Engineer: This site mixes aromatic and aliphatic side chains on exposed strands with charges of both signs and an acidic loop. A binder has to cover the greasy parts without stranding the charges. How does a nanobody manage that on the LtfC/p132/Gp6 beta-sandwich domain-containing protein from Veillonella?

The target sequence is: MKEYDFNLHIGQDYGLTYVIEGGGPYDGCTAIMKIRRKPDTVAILTVDGVIEGNRITFRINGNDTVNKVDAKDVHQYDAFIYNDEHSIKLGFGEVNIIQDIARH

The starting nanobody is: QVQLQESGGGLVQPGGSLRLSCAASGDVSKIPFLGWYRQSPGKQRELVATITRGGKANHVYSVKGRFTISRENAKNAWYLQMNSLKPEDTGVYYCHAFLGREPDSWGQGTQVTVSS

Structure prediction before any mutation:
Amino acid sequence: MKEYDFNLHIGQDYGLTYVIEGGGPYDGCTAIMKIRRKPDTVAILTVDGVIEGNRITFRINGNDTVNKVDAKDVHQYDAFIYNDEHSIKLGFGEVNIIQDIARH
Amino acid sequence: QVQLQESGGGLVQPGGSLRLSCAASGDVSKIPFLGWYRQSPGKQRELVATITRGGKANHVYSVKGRFTISRENAKNAWYLQMNSLKPEDTGVYYCHAFLGREPDSWGQGTQVTVSS
Repeated sequence: MKEYDFNLHIGQDYGLTYVIEGGGPYDGCTAIMKIRRKPDTVAILTVDGVIEGNRITFRINGNDTVNKVDAKDVHQYDAFIYNDEHSIKLGFGEVNIIQDIARH
Repeated sequence: QVQLQESGGGLVQPGGSLRLSCAASGDVSKIPFLGWYRQSPGKQRELVATITRGGKANHVYSVKGRFTISRENAKNAWYLQMNSLKPEDTGVYYCHAFLGREPDSWGQGTQVTVSS
């Protein structure tokens, strides 16, 4: 699993790709990323991942961020793949929310 | 929304053993995976072990061979057997249920202290 912080500009699309070394393919798993304002709170964004073999891609739709995230709050995420055979934490970290002035 | 309660923490000498238990308020048999996390002072909460609905366990490298996660669906419980304990294992241990798209459930934590 990987700790990775990223910037999320409100209204702008963002993508993350994970590659798992070994143990695959993982096409039978479910991939999910949850973004929340603090640990142990309800996710404000849930992103389904696309699995292609050992490659997992999450695409955050910028339209889904509008009116859901706030630059004044600390945001965190984690991402998993799972099924009856696997429970792999792909990554986690902080999400820095950036609101661009008068453009979105 | 499953409520979780840990038990079995305590003070133990290096080389000793403890068994942590997590009791859930509801049926755990369909929960995608269950886990244990720990938090040492001044550090982030870190994954220790997971067990899938199918019973497949995964342990982090630092505890592999010493700790064993297990799941007892009939009792709505899962466990962490901790053997060969080291001072580095000291921390607050949290049980965790990953509920897919529903919010995760966490216990309140149980203290494990490994000290002479």

Analyst: Every structure and outcome here is predicted by a model, and none is measured. Numbering runs sequentially along each chain, with no antibody scheme. Each variant is compared with the baseline, the best design up to that point.

Engineer: Is the nanobody a worse binder after K56S+F98D?

Analyst: Yes, far worse in the prediction. The binder's Phe98, in CDR3, lies against the target's Ile32, Lys34, Phe80 and Tyr82, while Lys56 in CDR2 rests on the target's Glu85. The variant has no reliable docked position. A carboxylate on that largely nonpolar patch is the likelier problem, though the swaps come together.

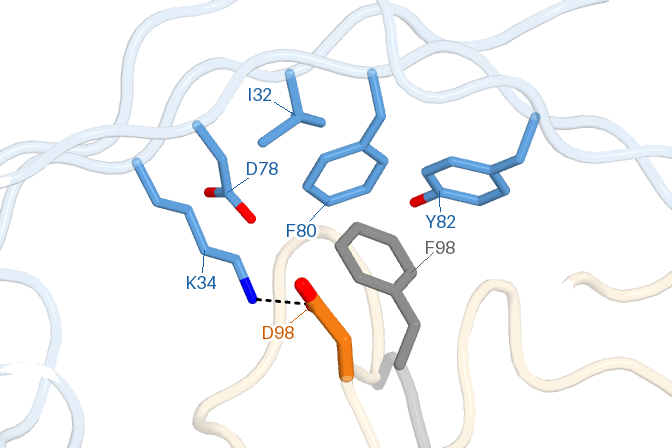
F98D beside the target's Ile32, Lys34, Asp78, Phe80 and Tyr82, with the old side chain gray, the new one orange and target residues blue. Only one of the repeated predictions is pictured each time, with dashes for its possible hydrogen bonds; the discussion ignores those that don't recur across predictions.

Engineer: Should I expect F33L+G54Y to leave binding intact, or change it?

Analyst: Expect a large change for the worse. Phe33 in CDR1 covers the target's Phe80, Tyr82 and Ser87, and Gly54 in CDR2 only grazes the target's Asp84. Leucine gives up the flat ring, and tyrosine adds bulk where there was no side chain. Either could explain why the model cannot place this variant with confidence.

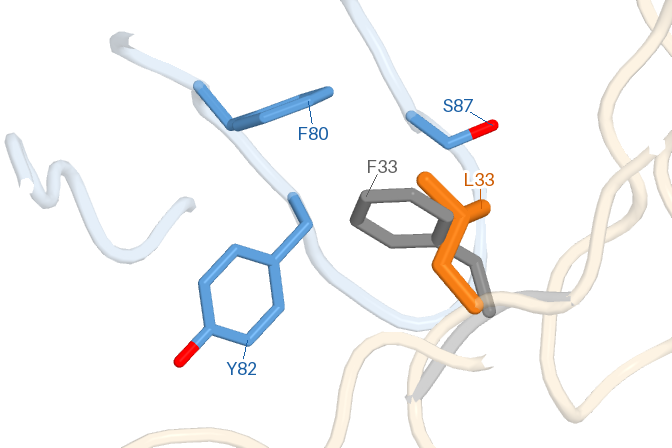
F33L laid onto the earlier design's pose, with the target's Phe80, Tyr82 and Ser87.

Engineer: Good or bad for binding: F98V+D104E?

Analyst: Predicted to be very bad. Asp104 in CDR3 forms a salt bridge with the target's Lys34, close to the like charge of the target's Asp78. Glutamate keeps the charge but extends it, while valine offers much less surface than the binder's Phe98. No convincing complex emerges, so keeping the same broad chemistry at both positions appears insufficient.

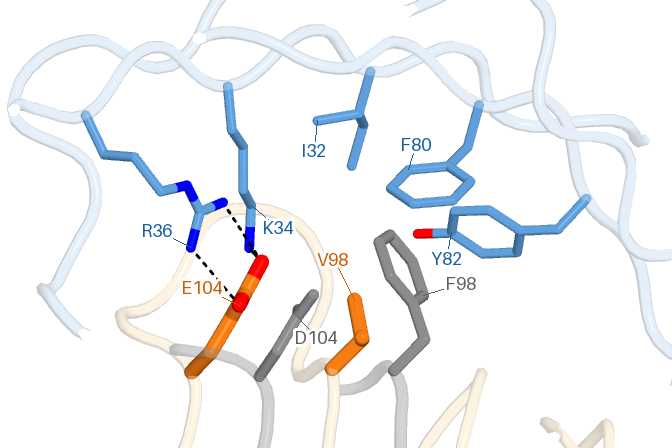
F98V+D104E with the target's Ile32, Lys34, Arg36, Phe80 and Tyr82.

Engineer: If the baseline acquires R101Y+D104P, which way does binding move?

Analyst: Sharply downward, by prediction. In CDR3, Arg101 pairs with the target's Asp48, and Asp104 with the target's Lys34. These swaps remove both charges, and proline also constrains the loop's backbone. The modelled arrangement becomes uncertain, and the blame cannot be divided.

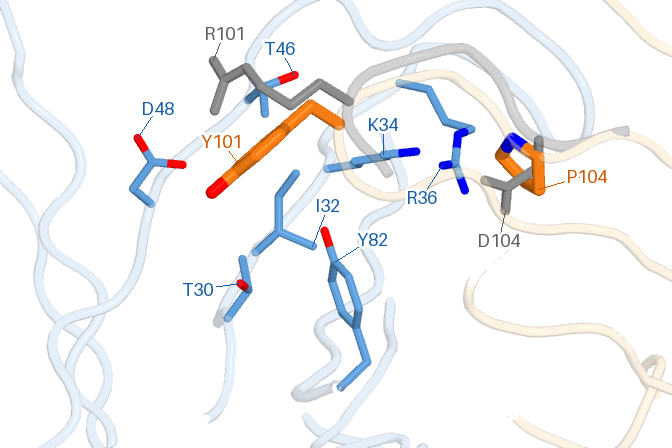
R101Y+D104P laid onto the earlier design's pose, with the target's Ile32, Lys34, Arg36, Thr46 and Asp48 among the residues drawn.

Engineer: Is it a worse binder after R53K?

Analyst: No, it is predicted to bind about the same. Arg53 in CDR2 has a salt bridge to the target's Asp84, which lysine hardly reaches. Elsewhere, the binder's Asp104 picks up a bridge to the target's Arg36. Either that compensates or the original pair contributes little. The starting design remains the baseline.

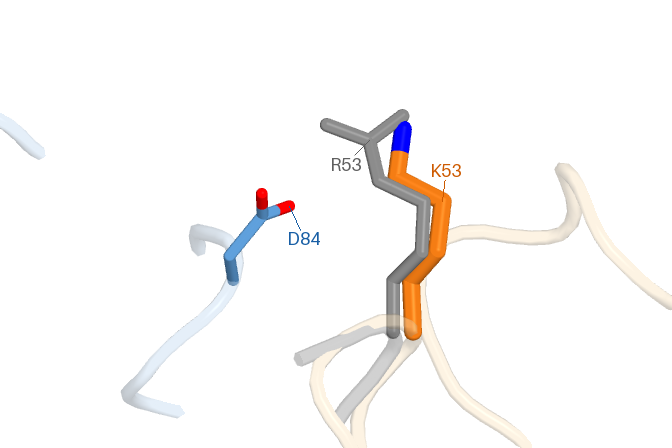
R53K near the target's Asp84.

Engineer: Would F98W leave binding intact?

Analyst: No, it changes predicted binding greatly for the worse. With this single swap in CDR3, the model no longer settles on a complex. Tryptophan is still aromatic, so I infer that its larger double ring fits poorly among the target's Ile32, Lys34, Phe80 and Tyr82, where phenylalanine sits.

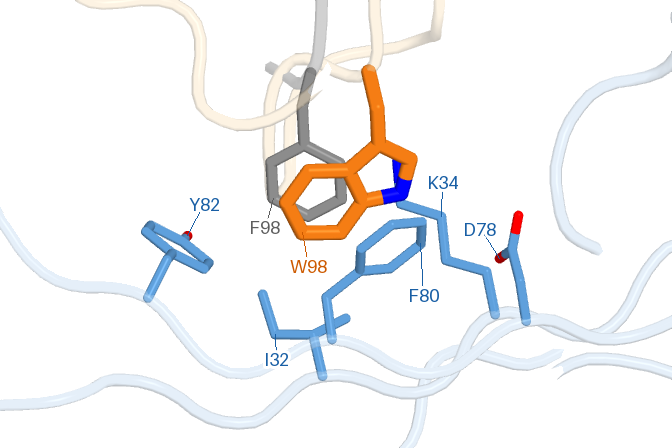
F98W with the target's Ile32, Lys34, Asp78, Phe80 and Tyr82.

Engineer: Is F33L+E102I good or bad for binding?

Analyst: Very bad, the model predicts, and it finds no dependable pose. Glu102 in CDR3 hydrogen-bonds to the target's Lys34 through its backbone, which isoleucine could in principle also do. The binder's Phe33 again loses the ring that meets the target's Phe80 and Tyr82. Both variants containing F33L fare badly, which casts suspicion on it without isolating it.

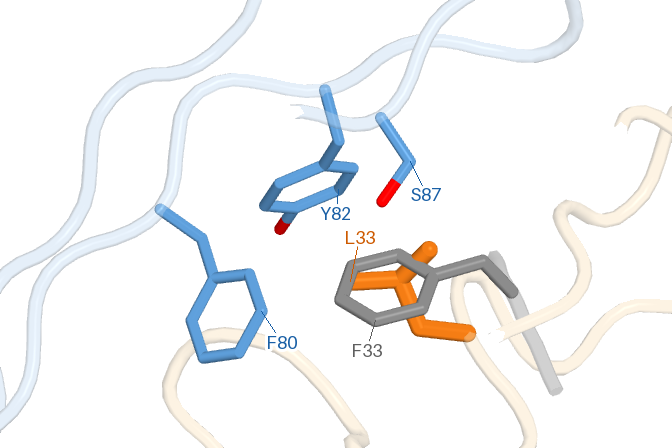
F33L with the target's Phe80, Tyr82 and Ser87.

Engineer: Which direction would binding go with R101T?

Analyst: Far downward, in the model. The binder's Arg101 reaches the target's Asp48 with a long, positively charged side chain. Threonine is short and neutral, so it loses that salt bridge and merely brushes the target's Ile32. Since this swap comes alone, it suggests that the arginine's reach and charge matter.

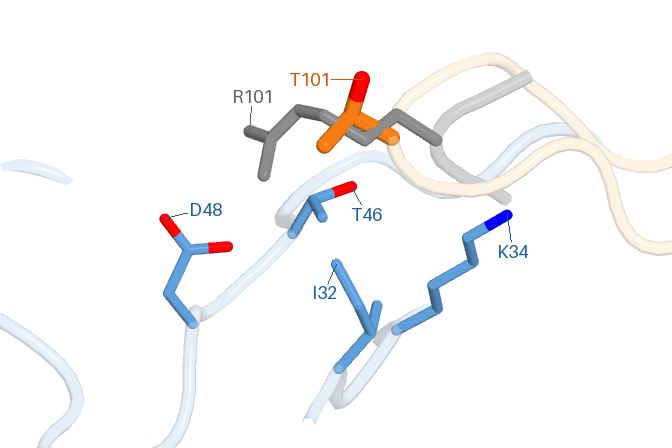
R101T with the target's Ile32, Lys34, Thr46 and Asp48.

Engineer: Does D104L make it a worse binder?

Analyst: Yes, much worse by prediction, with no trustworthy docking. Leucine would remove the binder's like-charge encounter with the target's Asp78, but it also cannot pair with the target's Lys34. The attraction to that basic patch seems to outweigh any repulsion from the neighbouring acid.

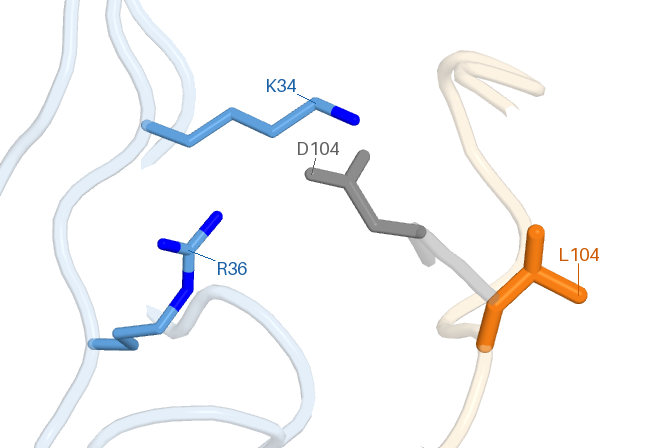
D104L laid onto the earlier design's pose, with the target's Lys34 and Arg36.

Engineer: Should P32V+K56S change binding or leave it intact?

Analyst: It should leave predicted binding intact. In CDR1, valine rests on the target's Tyr82 as Pro32 does. The binder's Ser56 keeps the contact with the target's Glu85 and adds a hydrogen bond to its backbone, while the binder's Arg53 loses its bridge to the target's Asp84. The baseline stays. Serine being tolerated here points toward F98D as the trouble in the first variant.

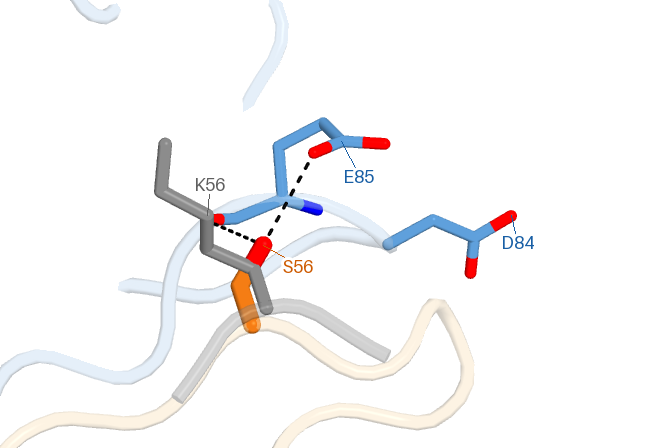
K56S with the target's Asp84 and Glu85.

Engineer: Good or bad: T52R+K56S?

Analyst: Very bad, as predicted by the model. Thr52 in CDR2 nestles against the target's loop from Asp84 through Ser87 and hydrogen-bonds to the backbone of Asp84. Arginine might seem to suit an acidic loop, yet the variant has no well-defined placement. Because K56S was tolerated beside P32V, I suspect arginine is too large for this close fit.

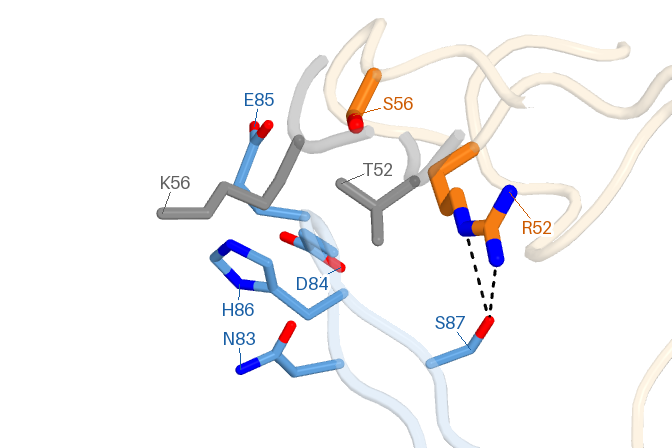
T52R+K56S with the target's Asn83, Asp84, Glu85, His86 and Ser87.

Engineer: Suppose the baseline takes P32D+K56R. Where does binding move?

Analyst: Probably nowhere, as the prediction stays flat. The binder's Asp32 keeps the contact with the target's Tyr82 and adds a hydrogen bond to it. Its Arg56 lies on the target's Glu85 as lysine does, and its Arg53 again lets go of the target's Asp84. Positions 32 and 56 look permissive, but these swaps are not carried forward.

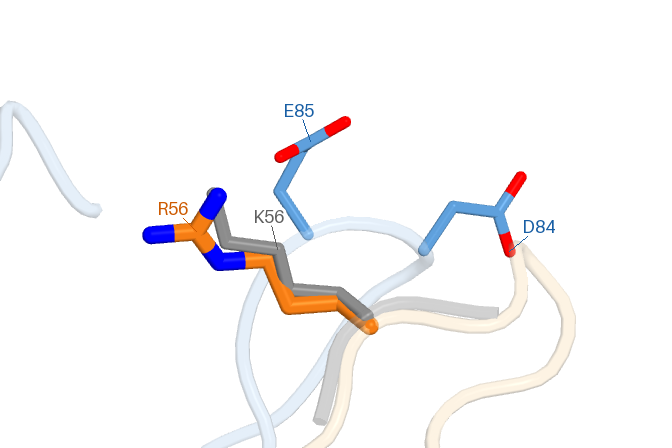
K56R with the target's Asp84 and Glu85.

Engineer: Is the nanobody a worse binder after F98Y?

Analyst: No, it is predicted to bind better, and this becomes the baseline. The binder's Tyr98 stays on the target's Lys34, Phe80 and Tyr82 but no longer packs against Ile32. Tyrosine preserves the single ring that aspartate, valine and tryptophan do not, and its hydroxyl may suit the polar surroundings. The binder's Asp104 also gains the target's Arg36 as a partner. That bridge appeared with R53K without a net gain, so the contacts explain this only partly.

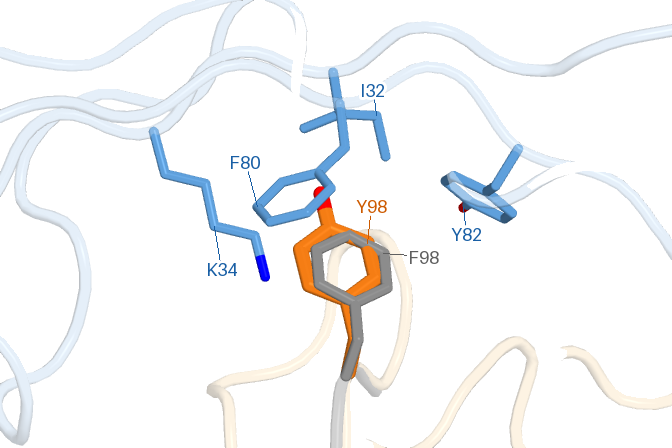
F98Y with the target's Ile32, Lys34, Phe80 and Tyr82.

Engineer: On that baseline, should I expect T50H+I51N to leave binding intact?

Analyst: No, expect it to be far worse. In CDR2, Thr50 hydrogen-bonds to the target's Ser87, which Ile51 scarcely touches. Histidine instead lies against the target's Met1 and Lys89, asparagine finds no steady partner, and the whole binder shifts.

The binder's Phe33 leaves the target's Tyr82 and gains Ile88 and Lys89, and its Pro32 backbone bonds to the target's Ser87. Meanwhile its Leu47 loses the target's Lys89, and its Thr52 loses the bond to the target's Asp84. The new contacts apparently do not repay the losses, whichever swap drives the shift.

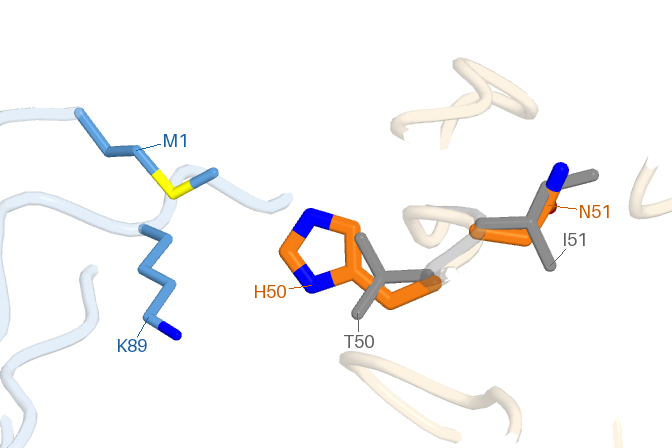
T50H+I51N with the target's Met1 and Lys89, the old binder laid onto the new pose.

Engineer: Is P32A+E102L good or bad for binding?

Analyst: Good, by prediction, and both swaps join the baseline. The binder's Ala32 still touches the target's Tyr82, and its Leu102 keeps the backbone hydrogen bond to the target's Lys34. These unchanged contacts do not explain the gain, and neither swap can claim it alone. Position 102 evidently can do without its acid, which adds to the suspicion around F33L.

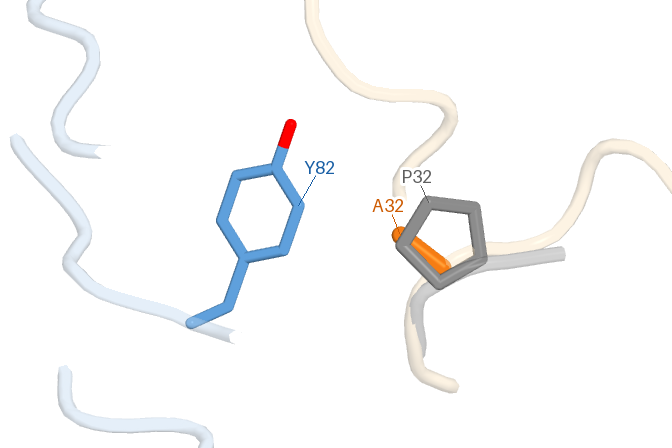
P32A beside the target's Tyr82.

Engineer: If the baseline now acquires G54P+L102Q, which direction does binding take?

Analyst: Upward, the model predicts, so both swaps are kept. In the current baseline, the binder's Gly54 makes a backbone-to-backbone hydrogen bond with the target's Asp84. Proline packs against that residue instead, and the binder's Thr52 loses its packing on the target's Ser87. Gln102 preserves the binder's backbone bond to the target's Lys34. Proline may stiffen CDR2, and glutamine may suit a polar setting better than leucine, but their shares are unknown.

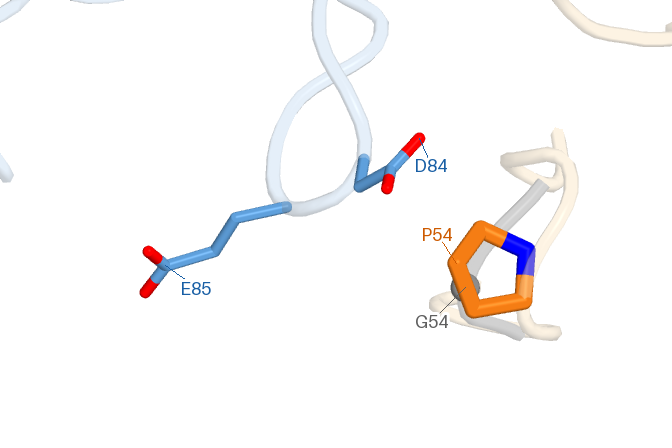
G54P with the target's Asp84 and Glu85.

Engineer: Is it a worse binder after Y98D+G100E?

Analyst: Yes, predicted to be far worse, and neither swap is kept. The binder's Tyr98 covers the target's Lys34, Phe80 and Tyr82, and Gly100 in CDR3 bonds through its backbone to that same lysine. Two acids might look attractive near a lysine, but no credible complex forms. Losing the ring could be responsible, as could crowding where glycine sat.

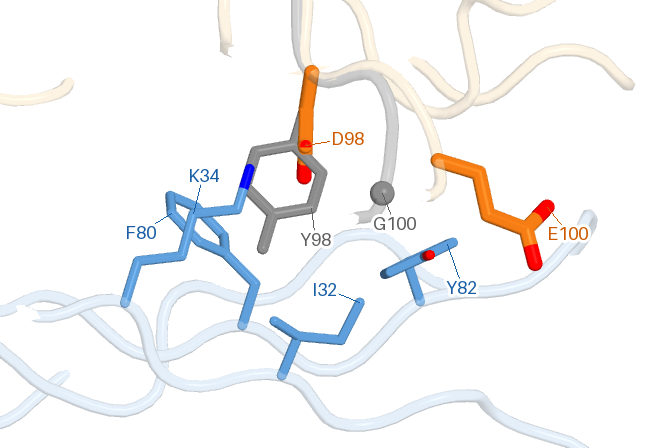
Y98D+G100E laid onto the earlier design's pose, with the target's Ile32, Lys34, Phe80 and Tyr82.

Engineer: Which design comes out best overall?

Analyst: The one carrying P32A+G54P+F98Y+E102Q. It is predicted to bind far better than the start, with a confidently modelled interface.

Its sequence is: QVQLQESGGGLVQPGGSLRLSCAASGDVSKIAFLGWYRQSPGKQRELVATITRPGKANHVYSVKGRFTISRENAKNAWYLQMNSLKPEDTGVYYCHAYLGRQPDSWGQGTQVTVSS

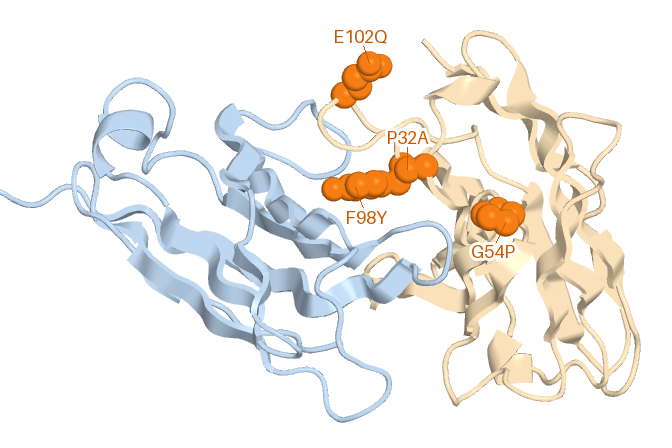
The whole final complex, with the target pale blue, the binder pale orange and side chains that differ from the start as orange spheres.

Engineer: So what does this target want from a binder?

Analyst: The predictions favor single aromatic rings over the target's Phe80 and Tyr82: tyrosine at binder position 98 and, less certainly, phenylalanine at 33. Beside these, they favor the binder's Arg101 facing the target's Asp48, and its Asp104 facing the target's Lys34 and Arg36. That lysine also takes backbone hydrogen bonds from binder positions 100 and 102.

Along the target's Asp84 to Ser87, they favor small hydroxyl-bearing side chains, the binder's Thr50 and Thr52, with proline fitting at 54. Binder positions 32, 53, 56 and 102 allow some variety.

The predictions argue against tryptophan at 98 and against giving up the charge at 101 or 104. On the weaker evidence of paired swaps, they also discourage small or acidic residues at 98, leucine at 33, and added bulk at 50, 52 or 100.